Substitutions in a nanobody against an anti-sigma factor antagonist

The target is an anti-sigma factor antagonist from Spirochaetota.

Target sequence: MDNINIAKDVRPGCVLLTVTGAVSSYTYGEFESRVHGALKENHVVLDLSGVTAMSSSGLGVLISAYDEGLKYQRRLCILNPSESVRRAIELTGFSEMFTVIKSLDELD

Starting nanobody, numbered sequentially rather than by an antibody scheme: EVQLVESGGGLVKPGGSLRLSCAASGFTDGILVMAWFRQAPGKEREFVSAILKSGNTHYADSVKGRFTISRDNAKNSLYLQMNSLRAEDTAVYYCAALAPNPYDSRGEFKFVWGQGTLVTVSS

Backbone model:
């Protein structure tokens, strides 16, 4: 069974969501709800270092959240994507669309 | 399901212009992004430009300022206006979309690709 865990950390200037597990056809709805909800609060950083798999629906969530975040003038950044996430993004060709950082210090 | 058909490729001299078209048909409601990619001989496919559902646009650095992506929702069509063309722009250009799969009860998205249209920039 696919499982996902999403931990929220409210920080100065952003909301950090730490995602562990698979973003799959079974879990992408929770991923979507949590990411869009956080964007209503502030800029969002997604720590995807613990993501074991990223489906096309998970990528759809990233794209839709990025686009919706512009509506609120809020950023969506990807922190330390796992190899699985990097490969999924690269295979789609949309890697240049996303802001990828190695540490939260890169936000300043 | 969504189907994409590109057109408008051809031979053009450096510094010239060309306009690519991509006709989308089938179930086009819910498309999150439409995009252009290109693949030169012996190279990996690379991102060129995208237009999101909201209308926001993105460009690869190599084409920024020279290429313009646009969409006509009434015609379900995507366009790429390519100006100031260079030899390095020679490639097969592909239209792509991230679209919902209408036969998936879980609402999964999938990438849909066209067959490509060849652009050759040569003296």
């Amino acid at each position: 069974m696919d499982n996902i865990n999403i931990a929220k950390d409210v920080r100065p200037g952003c909301v950090l969501l730490t995602v562990t597990g698979a973003v799959s056809s079974y879990t992408y709805g929770e991923f979507e709800s949590r990411v869009h909800g956080a964007l209503k609060e502030n800029h969002v950083v997604l720590d995807l270092s613990g993501v074991t798999a990223m489906s096309s629906s998970g990528l759809g969530v990233l794209i839709s959240a990025y686009d919706e975040g512009l509506k609120y003038q809020r950023r969506l950044c990807i922190l330390n994507p796992s190899e699985s996430v990097r490969r999924a993004i690269e295979l789609t060709g949309f890697s240049e669309m996303f802001t990828v950082i190695k540490s939260l210090d890169e936000l300043d | 399901e969504v189907q994409l058909v590109e057109s408008g490729g051809g031979l053009v001299k450096p510094g010239g212009s060309l306009r690519l078209s991509c006709a989308a048909s089938g179930f086009t409601d819910g498309i999150l992004v439409m995009a252009w990619f290109r693949q030169a001989p012996g190279k990996e496919r690379e991102f060129v430009s995208a237009i999101l559902k909201s209308g926001n646009t993105h460009y690869a650095d190599s084409v920024k300022g020279r290429f313009t992506i646009s969409r006509d929702n009434a015609k379900n069509s995507l366009y790429l206006q390519m100006n100031s063309l260079r030899a390095e722009d020679t490639a097969v250009y592909y239209c792509a979309a991230l679209a919902p799969n209408p036969y998936d009860s879980r609402g999964e998205f999938k990438f849909v690709w066209g067959q490509g249209t060849l652009v050759t920039v040569s003296s």

Nothing here is measured; every structure and every effect on binding is a computed prediction.

1. How does predicted affinity change with the binder substitution L52N? Prediction: It falls sharply. In the starting design, L52 in CDR2 rests against target Y66, D67 and M97. With asparagine there, the binder cannot be placed reliably on the target. A small polar amide is probably a poor partner for the tyrosine ring and the methionine. The starting design remains the current lead.

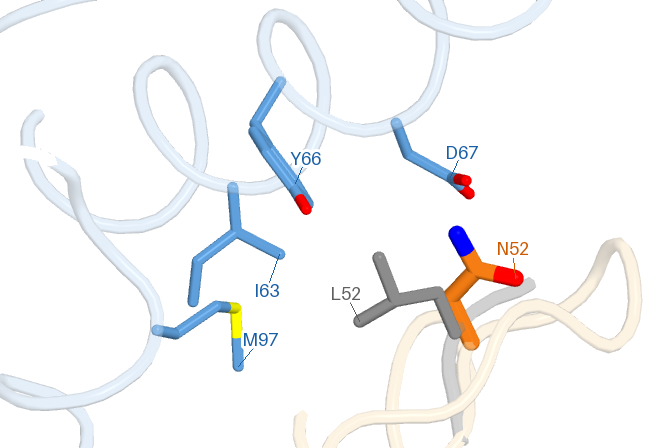
L52N laid onto the earlier design's pose, with the old side chain gray, the new one orange, and target I63, Y66, D67 and M97 blue. Only one of the repeated predictions is pictured each time, with dashes for its possible hydrogen bonds; only those that persist from model to model count as bonds in the text.

2. What consequence does V33M have for binding? Prediction: Essentially none. V33 in CDR1 touches target I63 and F94. Methionine keeps only F94, and binder A35 and F37 lose contact with that ring. The longer nonpolar chain seems tolerated despite these losses, but it is not kept.

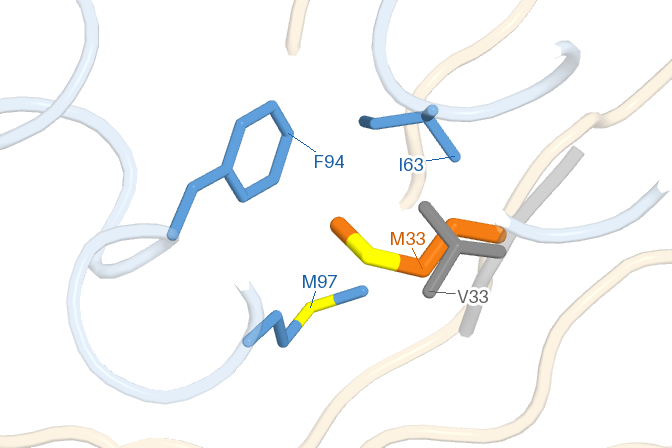
V33M beside target I63, F94 and M97.

3. Does the F111Q variant bind less or more avidly than the current lead? Prediction: More avidly. F111 in CDR3 lies against target T92 and F94. Glutamine gives up F94, stays on T92 and adds a hydrogen bond to its backbone. Contacts shift elsewhere too, but a plausible reason for the gain is that an amide can satisfy a loop backbone that a phenyl ring can only cover. F111Q is carried forward.

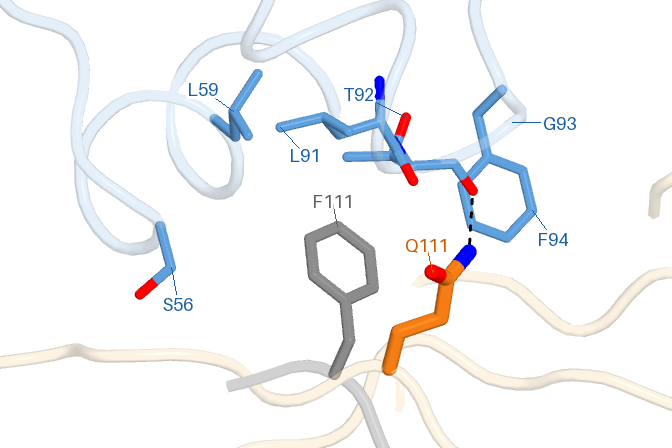
F111Q with target S56, L59, L91, T92, G93 and F94.

4. What change in predicted affinity results from G107S? Prediction: It falls. G107 in CDR3 only grazes target Y28, S56 and S57, and serine makes no lasting contact. So little is lost that the contacts do not explain the decline. Glycine stays.

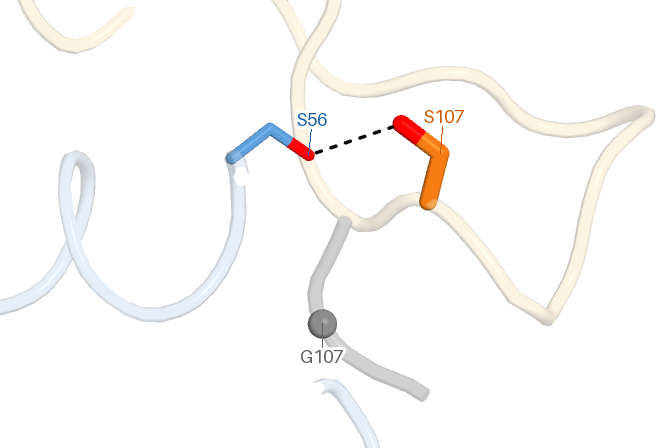
G107S near target S56, with the old binder laid onto the new pose.

5. What does F109Y do to binding? Prediction: Binding is about unchanged. Either ring at this CDR3 position sits against target S56 and G60, while the residue's backbone hydrogen-bonds to S56. The added hydroxyl finds no partner on the target, which may be why it matters little. The current lead keeps F109.

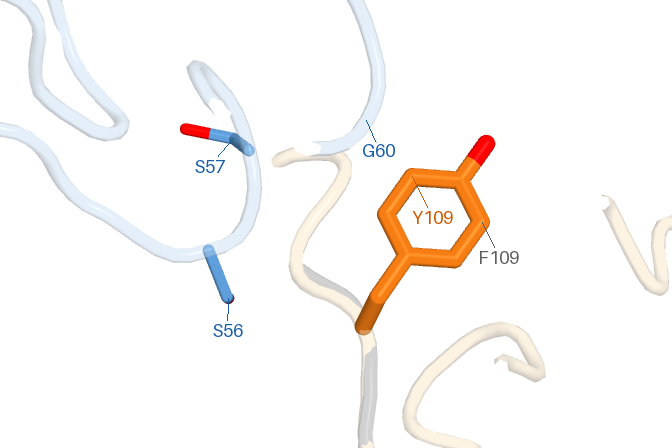
F109Y beside target S56, S57 and G60.

6. Does the L52F/F109Y variant bind less or more avidly than the current lead? Prediction: More avidly. Binder F52 keeps leucine's contacts with target Y66, D67 and M97 and also reaches I63, while binder Y109 behaves as before. Since F109Y alone is neutral in step 5, the gain probably comes from F52, whose broader ring covers more of this largely nonpolar helical surface. Both substitutions are carried forward.

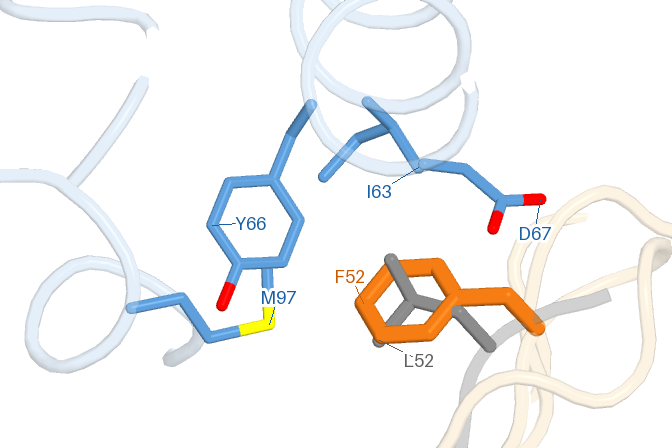
L52F among target I63, Y66, D67 and M97.

7. How does predicted affinity respond to N56S/R106P? Prediction: It holds roughly steady. N56 in CDR2 hydrogen-bonds to the side chain and backbone of target D67 and touches L70; the shorter serine keeps only L70. In CDR3, proline gives up arginine's contacts with target S25 and Y26, but its backbone bonds to Y28. The effects may be small or may cancel. Neither substitution is kept.

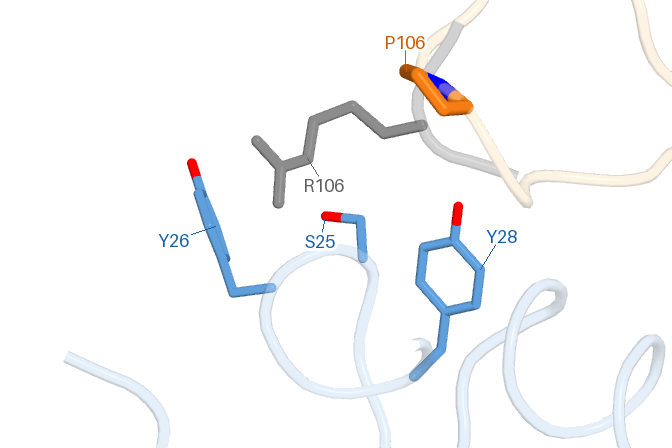
R106P near target S25, Y26 and Y28.

8. What consequence does F52N/N56K have for binding? Prediction: Binding becomes much weaker. In the current lead, F52 covers target I63, Y66, D67 and M97, and N56 bonds to target D67. The variant has no dependable pose to compare. The result echoes step 1, making asparagine at binder position 52 the likely cause, although lysine may contribute. The current lead stands.

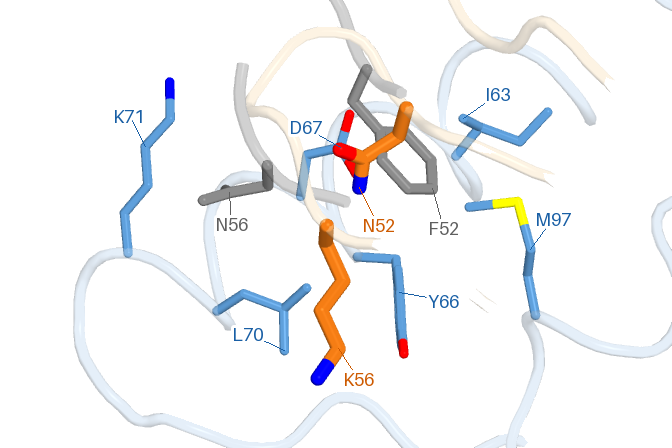
F52N/N56K with target I63, Y66, D67, L70, K71 and M97.

9. Does the L32I/G107K variant bind less or more avidly than the current lead? Prediction: About equally avidly. I32 in CDR1 keeps leucine's contact with target G60 and adds I63. Where glycine hardly meets the target, K107 leans on target Y28, forms a salt bridge with E32 and bonds through its backbone to S57. Extra contacts thus need not bring a gain, perhaps because fixing a flexible, charged chain in place has a cost. Nor does step 4 seem to reflect a strict need for glycine. The pair is not kept.

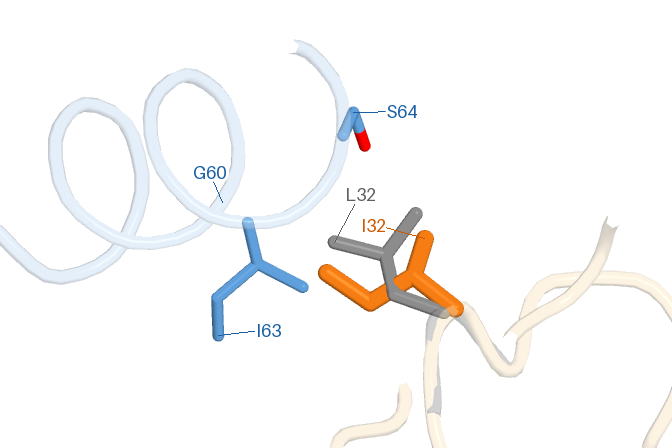
L32I beside target G60, I63 and S64.

10. What change in predicted affinity follows from V33Y? Prediction: It rises. Tyrosine touches the same target residues as valine, I63 and F94. Nearby, binder A50 replaces A35 against target F94, and binder Q111 loses its packing against target T92. Since methionine brings no gain here, a broad, rigid ring may suit this nonpolar patch better than length alone does. V33Y is carried forward.

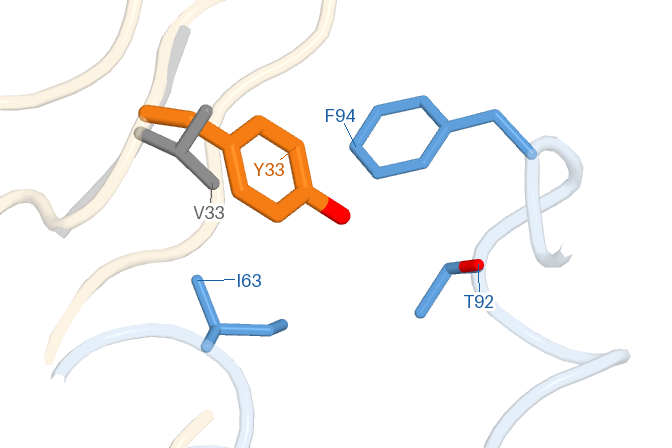
V33Y with target I63, T92 and F94.

11. What does Y33L/R106V do to binding? Prediction: Binding becomes much weaker. Binder L33 still touches target I63 and F94, though without a ring. Binder V106 loses arginine's contacts with target S25 and Y26 and only brushes Y28, while binder E108 loses a hydrogen bond to the backbone of target S56. Either substitution could contribute, and this step cannot separate them. Both are dropped.

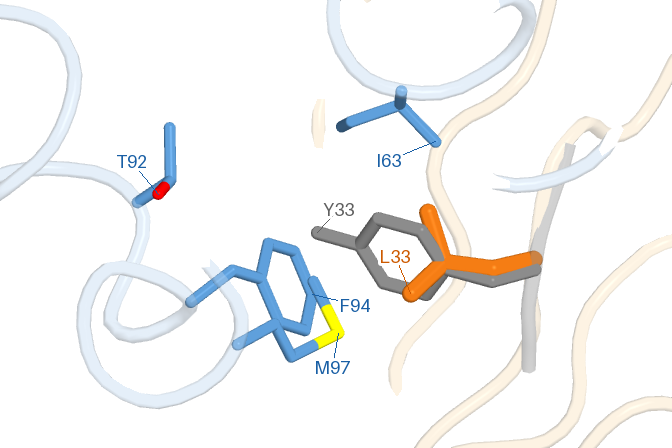
Y33L among target I63, T92, F94 and M97.

12. Does the Y33N/L98R variant bind less or more avidly than the current lead? Prediction: Far less avidly. Binder Y33 lies on target I63 and F94, and L98 in CDR3 sits at the edge of I63. The variant yields no trustworthy binding arrangement. Burying an amide and a charge beside this hydrophobic patch is probably costly, though the share of each is unknown. The current lead is unchanged.

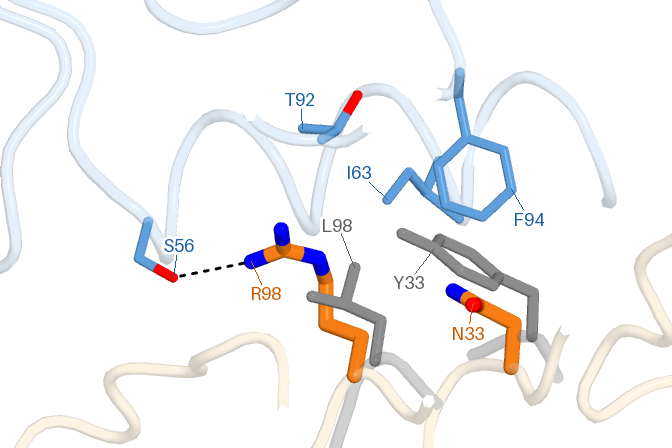
Y33N/L98R with target S56, I63, T92 and F94.

13. How does predicted affinity change with S54N/L98F? Prediction: It rises. N54 in CDR2 keeps serine's backbone and side-chain hydrogen bonds to target D67 and now also presses against it. Binder F98 settles against target L59 and I63, where leucine scarcely reaches. Elsewhere, binder H58 gains contact with target F94 as binder Y33 loses it. Both a closer polar fit and more hydrophobic coverage could help, so neither substitution takes sole credit. Both are carried forward.

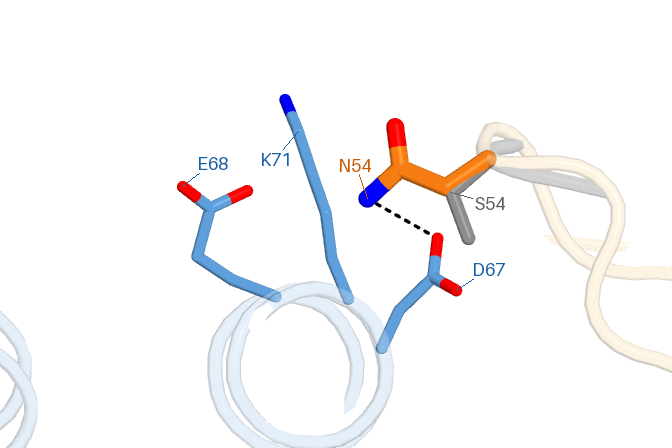
S54N near target D67, E68 and K71.

14. What consequence does N56Y/E108Q have for binding? Prediction: Binding becomes weaker. Binder Y56 still touches target L70 but loses asparagine's hydrogen bonds to D67. In CDR3, Q108 gains a backbone bond to target S57, where glutamate makes only glancing contact. The lost D67 bonds are a tempting explanation, yet step 7 loses them at no net cost, so tyrosine's bulk or E108Q may matter too. The pair is not kept.

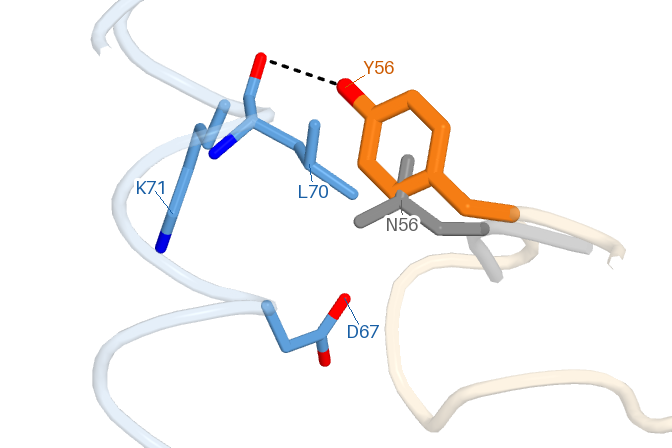
N56Y beside target D67, L70 and K71.

15. Does the F52W variant bind less or more avidly than the current lead? Prediction: Far less avidly. Binder F52 is by now surrounded by target I63, Y66, D67, F94 and M97. With tryptophan, no reliable complex emerges. Both residues are aromatic, so the likely problem is that the larger indole does not fit. F52 stays.

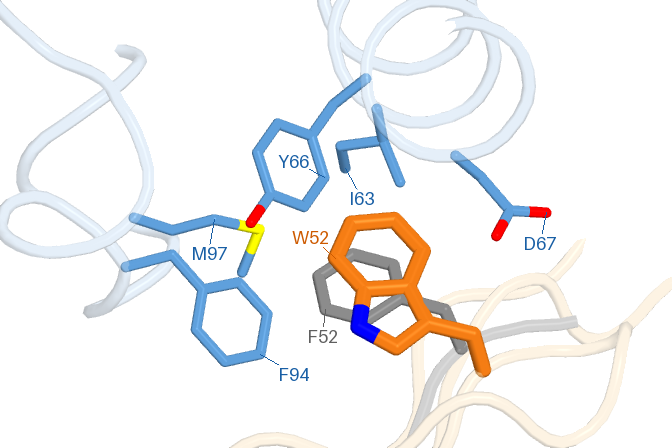
F52W among target I63, Y66, D67, F94 and M97.

16. What change in predicted affinity results from Y33L alone? Prediction: It falls. Tyrosine here touches only target I63, whereas leucine also reaches F94 and M97. However, binder A50, F52 and H58 all lose target F94, which meets binder A35 and F37 instead. Tyrosine may therefore help by shaping how its neighbours pack. The larger fall in step 11 suggests an added cost from R106V, although the backgrounds differ. Y33 stays.

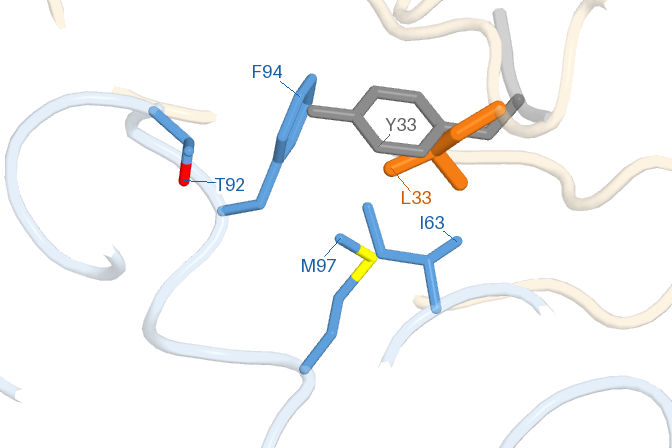
Y33L with target I63, T92, F94 and M97.

The best design overall comes from step 13 and carries V33Y/L52F/S54N/L98F/F109Y/F111Q. It is predicted to bind far better than the starting nanobody, and its interface is modelled with confidence.

Final sequence: EVQLVESGGGLVKPGGSLRLSCAASGFTDGILYMAWFRQAPGKEREFVSAIFKNGNTHYADSVKGRFTISRDNAKNSLYLQMNSLRAEDTAVYYCAAFAPNPYDSRGEYKQVWGQGTLVTVSS

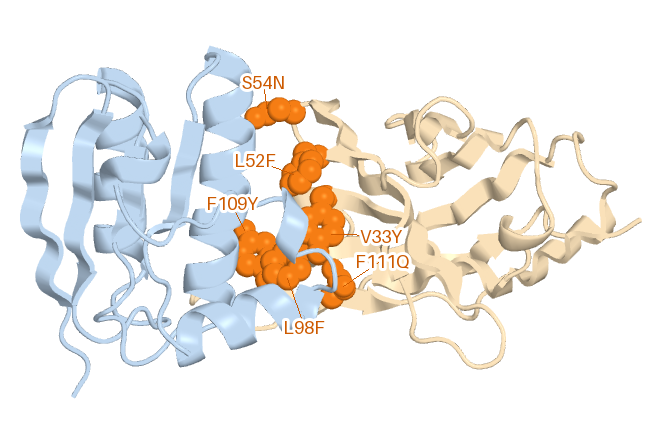
The whole final complex, with the target pale blue, the binder pale orange and the side chains that differ from the start as orange spheres.

Against this target, the predictions favor well-sized aromatic rings over the nonpolar surface formed by target L59, I63, Y66, F94 and M97. Of the residues tried, phenylalanine does best at binder position 52 and tyrosine at 33. Binder F98 extends that coverage, though its benefit is seen only together with N54.

Around this core, they favor compact hydrogen-bonding groups. The binder's K53 backbone and its N54 and N56 amides hold target D67, and binder Q111 meets the backbone of target T92. Binder position 109 accepts phenylalanine or tyrosine against target S56 and G60.

The predictions disfavor asparagine or tryptophan at binder position 52, leucine in place of Y33, and serine at 107. They also disfavor the pairs Y33N/L98R, which brings polarity and charge to the core, and N56Y/E108Q. Side chains whose size and chemistry match the local surface appear to matter more than simply touching more of the target.